# Side-chain swaps in a minibinder against a Bacillaceae gamma-glutamylcyclotransferase family protein

Target sequence: MTTYYVFCYGTLRKNQANHHVLSGAICISEYCWVKGTLFDTKRGYPVLHKIDKLDAVYGELYQVDKAGLHLLDELEGYTSCEANDNLYERMIQTVFTKQGELDAFVYIEGKNQSMCEMYIKSGDWNTYCSQEQ

Starting binder sequence: QTAAELAFDINELLRVYGEELSEKEFEEIYRILENVYKKTTSSKRKEQVRFLMAKAKELLEEAKKRRKANQ

This is the structural model for those sequences.
Amino acid sequence: MTTYYVFCYGTLRKNQANHHVLSGAICISEYCWVKGTLFDTKRGYPVLHKIDKLDAVYGELYQVDKAGLHLLDELEGYTSCEANDNLYERMIQTVFTKQGELDAFVYIEGKNQSMCEMYIKSGDWNTYCSQEQ
Amino acid sequence: QTAAELAFDINELLRVYGEELSEKEFEEIYRILENVYKKTTSSKRKEQVRFLMAKAKELLEEAKKRRKANQ
Repeated sequence: MTTYYVFCYGTLRKNQANHHVLSGAICISEYCWVKGTLFDTKRGYPVLHKIDKLDAVYGELYQVDKAGLHLLDELEGYTSCEANDNLYERMIQTVFTKQGELDAFVYIEGKNQSMCEMYIKSGDWNTYCSQEQ
Repeated sequence: QTAAELAFDINELLRVYGEELSEKEFEEIYRILENVYKKTTSSKRKEQVRFLMAKAKELLEEAKKRRKANQ
């Protein structure tokens, strides 16, 4: 059976609203990061943007099967690499964990979207959410 | 402590304490990262370490600007 690694930096994380979508997944790392810049969309969820800036985005790494990946694509509004209206694009990125590095899927800002409302300096959605309480 | 563990720990240190560390501490972190870079054979690990070295240098320059602004 084919499995996939997925890096989750937002509402899919433990104790976040959509974590239940990962109920069948295996947690590979509870704390890891990718190169990128994190923004608040001001719509209740974050977005990862790839810009020329020395930033890191922190999250969690999961292993899912094909059905699990399909559920994530539906949640993230991703249809295919050819679609022009994807909410998020699904891309391969290097993920850095304490045990080493590996490539995983990550959902980044859709190519025709403009969602980057407010910069999150920490690069960590969980830290950011706790500070707004 | 492995090179991967050390690089990961330094990343966390820079994230949490990047605005609080001294110029001397940033210089020491940069030297540690240089040694990891020299010893690391993985291209992905070298990329991570290069990224962290650039970040430490950026934070060092920001610390220098804050010191000069307070003089």

The target is a gamma-glutamylcyclotransferase family protein from Bacillaceae. The site is mostly strand, including target C32, W33, K35, Y58, F96 and E101, with loops contributing Y31, L54, K98 and K121. The 71-residue helical binder meets it with helices 1 and 3.

All structures and binding outcomes are computed, and none has been checked by experiment. Each candidate derives from, and is compared with, the best design so far, called the parent.

## F8→K and R15→L

In helix 1, binder F8 lies against target Y31, C32, W33, F96, T97 and K98. Binder R15 hydrogen-bonds to target Y31 and touches target Y58. Following both swaps, predicted binding is greatly reduced.

The candidate has no reliable bound pose. Placing a charge in the largely aromatic patch around position 8 is a plausible cause, although the swaps are not separated.

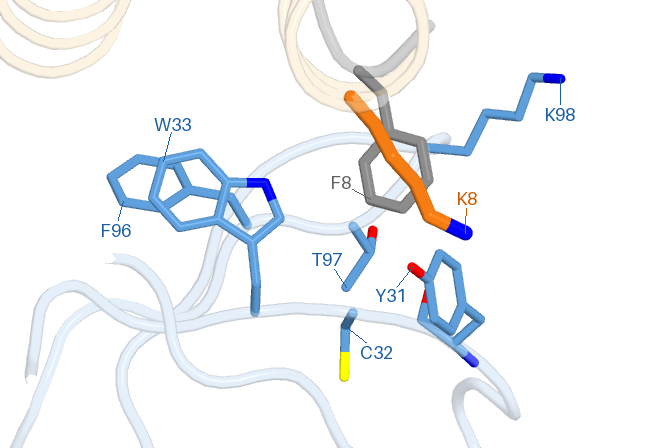
F8→K overlaid on the parent's pose near target Y31, W33 and F96, with the old side chain gray, the new one orange and target residues blue. Throughout, dashed lines are the polar contacts of just the one model drawn; the description keeps to bonds found in a majority of the models.

## F8→W, Q48→N and F51→V

Binder F8 covers the aromatic patch. From helix 3, Q48 touches target W33 and F96, and F51 touches target W33, K35, L54 and D55. This candidate is predicted to bind more loosely than the parent.

Binder N48 and V51 keep the same partners, but W8 misses target F96. Binder E5 and D9 lose target K98 and binder N11 loses target W33, while binder E62 gains a salt bridge to target K121. A larger ring beside two shortened side chains may fit less evenly.

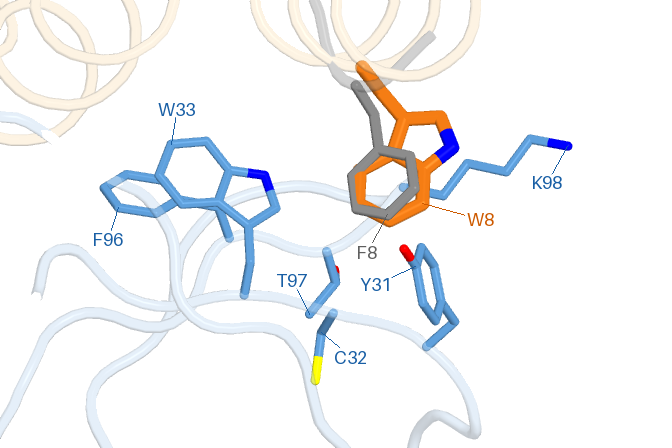
F8→W beside target Y31, W33, F96 and K98.

## F8→Q and E58→I

Binder F8 contacts the patch around target W33, and E58, in helix 3, rests against target L54. In terms of predicted binding, the pair is a large step backward.

No dependable pose emerges. Polar glutamine probably replaces the phenyl ring poorly, though I58 may also contribute.

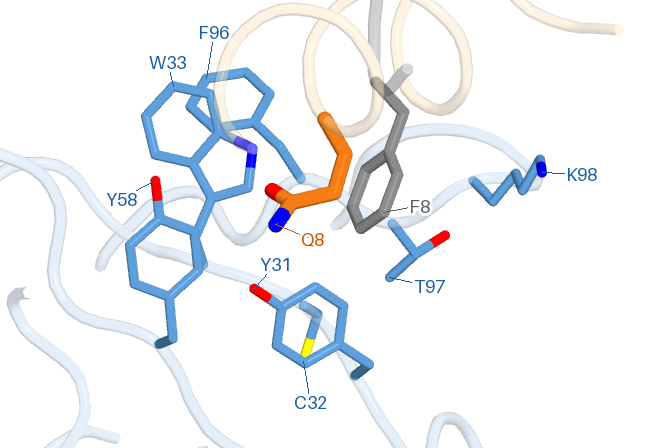
F8→Q overlaid on the parent's pose near target Y31, W33 and F96.

## R15→N

Binder R15 reaches target Y31 and Y58. With asparagine in its place, modelled binding is stronger, and this candidate becomes the parent.

Binder N15 still touches target Y58 and trades the Y31 hydrogen bond for one to the backbone of target S122. Binder R45 adds close contact with target E101, while binder S42 loses its hydrogen bond there and binder E12 draws back from target Y31. A short, neutral amide may suit this edge better than a long cation near target K121.

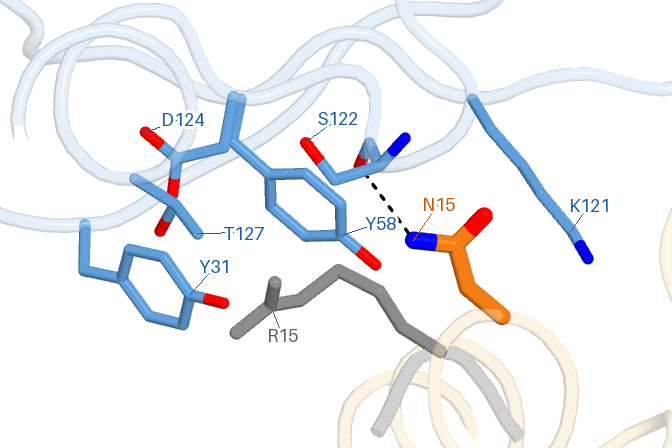
R15→N with target Y31, Y58, K121 and S122.

## A4→K

Binder A4, early in helix 1, only grazes the target stretch from T97 to E101. When lysine is introduced, binding is expected to weaken sharply.

The complex is no longer modelled with confidence. Alanine's light contact may reflect limited room, and lysine also brings a positive charge near target K98.

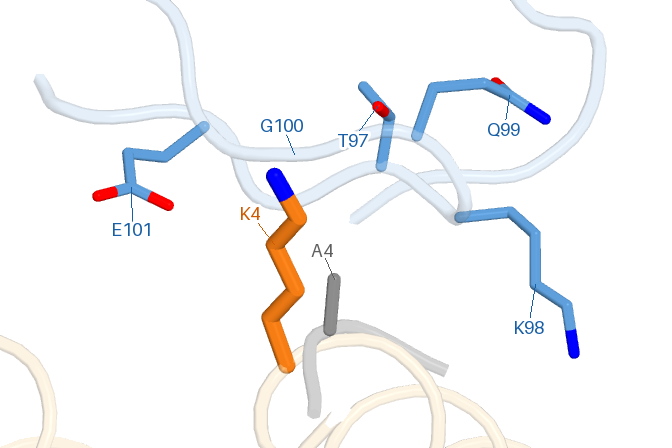
A4→K beside target T97, K98, Q99, G100 and E101.

## K44→M and E47→G

In helix 3, binder K44 lies against target T94 and E101 and forms a salt bridge with target D103. Binder E47 makes only marginal contact with target K35 in this parent. The swaps are expected to leave a much weaker binder.

The pose becomes uncertain. Methionine cannot form the salt bridge, and glycine tends to destabilize helices, so either could be responsible.

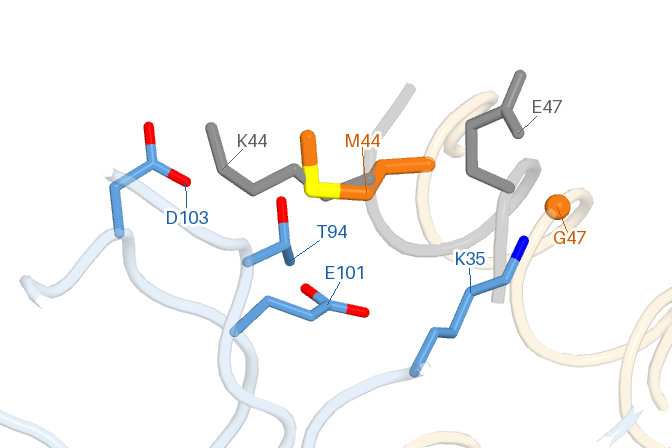
K44→M and E47→G near target K35, T94, E101 and D103.

## N11→F and R50→E

Binder N11, in helix 1, touches target W33 and hydrogen-bonds to target Y58. Binder R50, in helix 3, has no lasting target contact. Following these swaps, predicted binding is enhanced, and both pass to the new parent.

Binder F11 lies against target W33, A56 and Y58, while E50 remains off the interface. Binder K44 gains contact with target L102, and binder E47 settles against target K35. Burying a ring among aromatic neighbors plausibly outweighs the lost hydrogen bond, but an indirect contribution from E50 cannot be excluded.

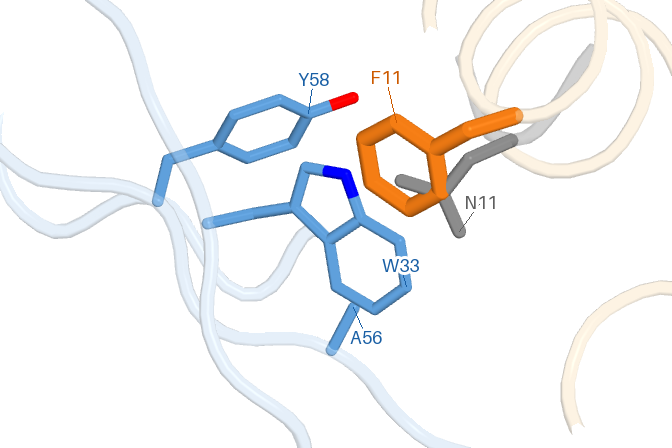
N11→F with target W33, A56 and Y58.

## F8→H and Q48→E

Binder F8 and Q48 both contact target W33 and F96. The candidate replacing both is predicted to bind far more loosely than the parent.

Binder H8 retains only target K98. Binder E48 keeps its partners but sits near the like charge of target E101, and binder K44 and R45 lose close contact with target L102 and E101, respectively. Poor coverage by the smaller, polar ring and charge repulsion may both matter.

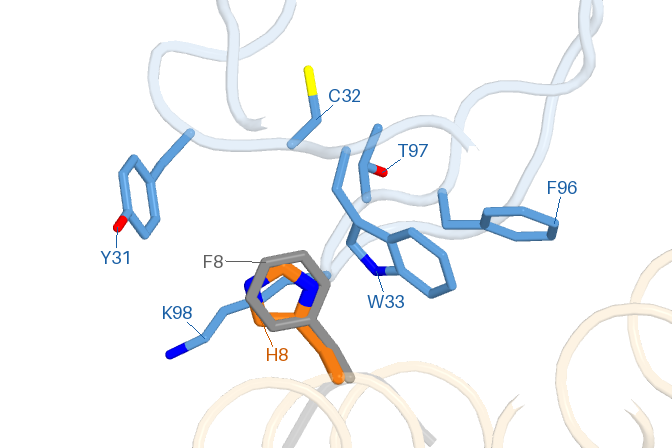
F8→H near target Y31, W33, F96 and K98.

## F8→Y

Binder F8 spans target Y31 to W33 and F96 to K98. In terms of predicted binding, tyrosine is neither a gain nor a loss, and the parent keeps F8.

Binder Y8 preserves all these contacts and adds a hydrogen bond to the backbone of target Y31. The shared six-membered ring appears to be what matters, with the new bond perhaps just repaying the cost of removing water from the hydroxyl.

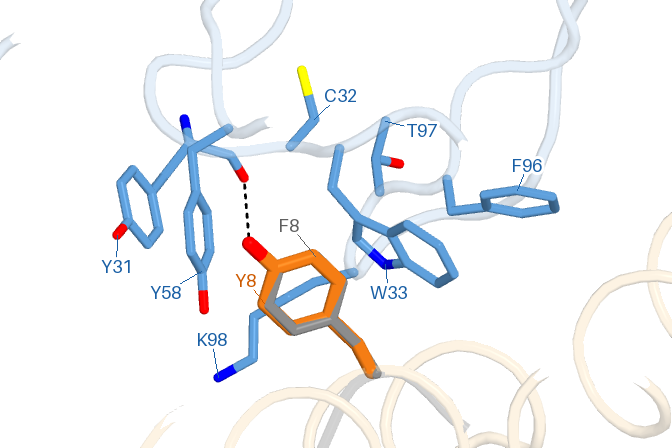
F8→Y with target Y31, C32, W33 and F96.

## A4→V, F51→L and A54→L

Binder A4 skims target T97 to E101, binder F51 covers target W33, K35, L54 and D55, and binder A54, in helix 3, touches target L54. With these swaps in place, computed binding is much weaker.

No trustworthy pose is found. Crowding at position 4 would fit the lysine result, and losing the F51 ring may also hurt, but no swap is isolated.

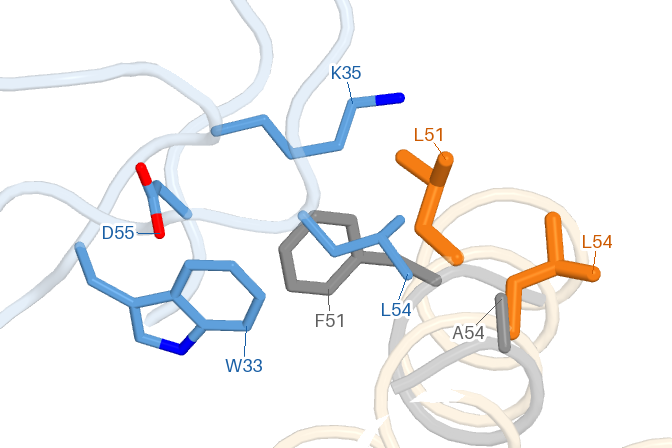
F51→L and A54→L overlaid on the parent's pose near target W33, K35, L54 and D55.

## F11→T, V16→I and R45→H

Binder F11 contacts target W33, A56 and Y58, and binder V16 just brushes target Y58. Binder R45, in helix 3, forms a salt bridge with target E101. When all are swapped, binding is expected to weaken greatly.

Binder T11 reaches only target W33, I16 has no persistent contact, and H45 replaces the salt bridge with a backbone hydrogen bond to target E101. Binder N15 still touches target Y58 but loses the hydrogen bond it makes there in the parent, and binder K44 loses target L102. Reduced aromatic coverage and the missing ion pair are both likely contributors.

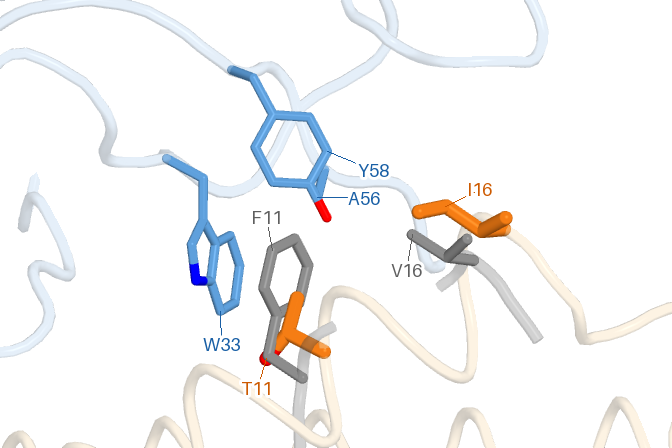
F11→T and V16→I near target W33, A56 and Y58.

## E47→S and E58→K

Binder E47 now touches target F96, forms a salt bridge with target K35 and hydrogen-bonds to target T94. Binder E58 touches target L54. The swaps are predicted to leave a weaker binder.

Binder S47 makes only a hydrogen bond to target K35. Binder K58 still meets target L54, though binder K55 loses side-chain contact with it. Serine probably lacks the reach and charge that suit position 47, but the charge reversal at 58 may share the cost.

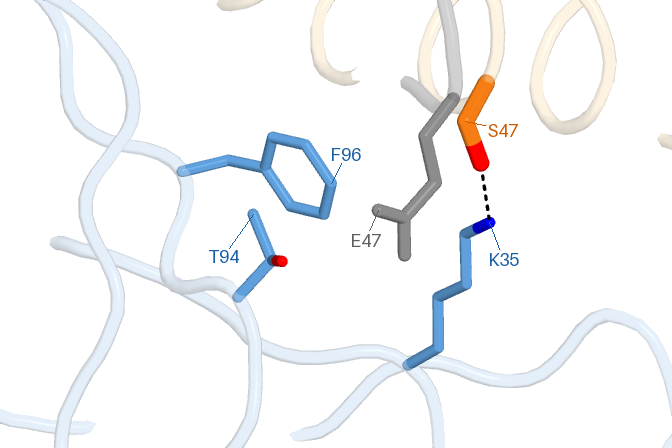
E47→S with target K35, T94 and F96.

## A7→L, F26→L and Y37→L

Binder A7, in helix 1, and F26 and Y37, in helix 2, make no sustained target contact. Following the swaps, predicted binding is enhanced, and this candidate becomes the parent.

The leucines also stay off the target. Binder D9 loses its salt bridge to target K98, and binder K55 loses side-chain contact with target L54, so the contacts do not explain the gain. Leucine may improve the binder's own helices or core.

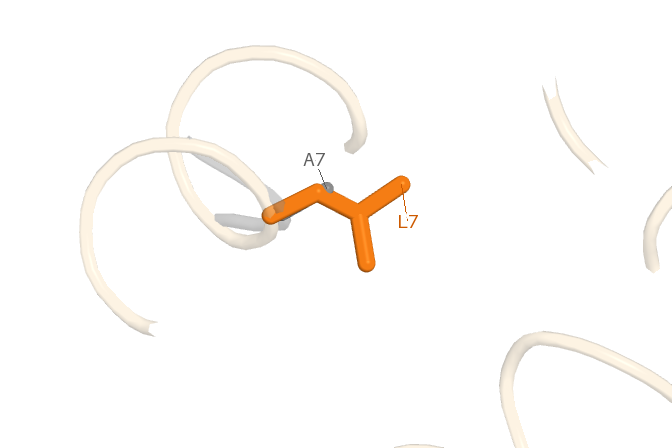
A7→L, with no target residue close enough to be drawn.

## L13→M

Binder L13, in helix 1, does not regularly meet the target. The methionine candidate is expected to bind on par with the parent and is not carried forward.

Binder M13 is also off the interface, where exchanging similar hydrophobic residues probably changes little.

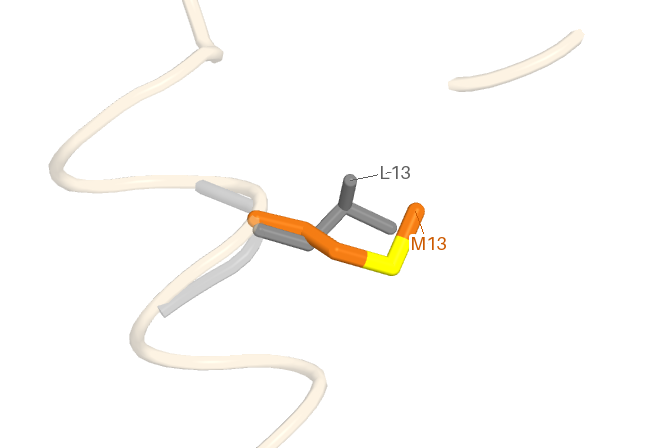
L13→M, with no target residue near enough to be shown.

## R45→K

Binder R45 lies against target E101 and forms a salt bridge with it. In terms of predicted binding, lysine is level with the parent, which keeps R45.

Binder K45 preserves both interactions, suggesting that either long, positive side chain serves.

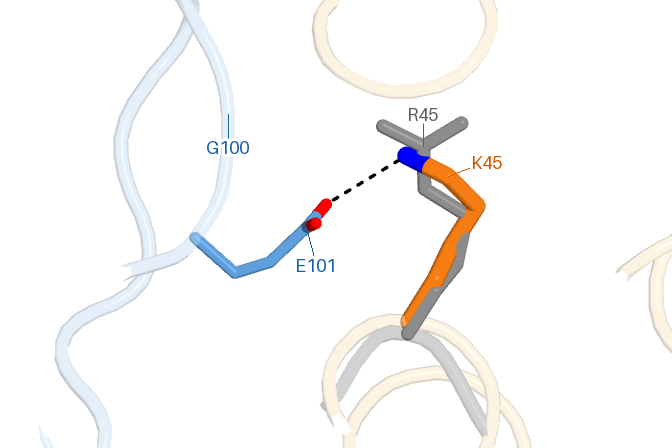
R45→K with target G100 and E101.

## A54→R

Binder A54 touches target L54. With arginine in place, modelled binding is about the same, and the parent is retained.

Binder R54 keeps that contact. Binder E5 gains contact with target K98, while binder F51 loses target D55. Position 54 seems able to hold a long side chain, so bulk there is an unlikely explanation for the earlier loss involving A54→L.

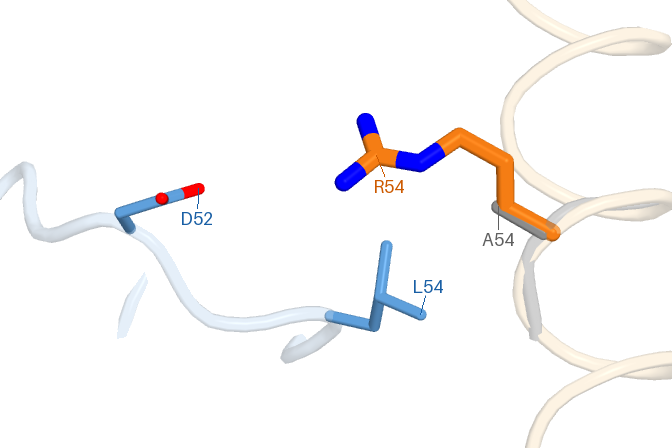
A54→R with target D52 and L54.

## Final design and site preferences

The best design carries A7→L, N11→F, R15→N, F26→L, Y37→L and R50→E. It has a confidently modelled interface and is predicted to bind far better than the starting binder.

Final binder sequence: QTAAELLFDIFELLNVYGEELSEKELEEIYRILENVLKKTTSSKRKEQVEFLMAKAKELLEEAKKRRKANQ

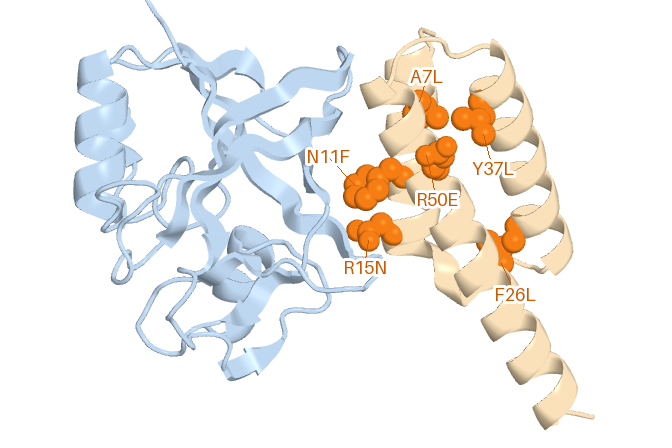
The final complex, with the target pale blue, the binder pale orange and side chains that differ from the start as orange spheres.

The predictions favor an aromatic center around target W33: phenylalanine or tyrosine at binder position 8, and phenylalanine at 11 and 51, with binder Q48 alongside. The evidence for 11, 48 and 51 comes only from combined swaps.

Around this center, they favor polar and charged partners. Binder N15 hydrogen-bonds to target Y58 in the final model, and binder E19 pairs with target K121. Binder K44 and a positive residue at 45 meet target D103 and E101, while binder E47 meets target K35. Away from the interface, leucines at binder 7, 26 and 37 are favored as a group.

The predictions argue against lysine at binder position 4, where alanine is the safest choice. With less certainty, they also disfavor lysine, glutamine, histidine or tryptophan at 8, smaller residues at 11 or 51, an acid at 48, and removing the charges at 44, 45 or 47.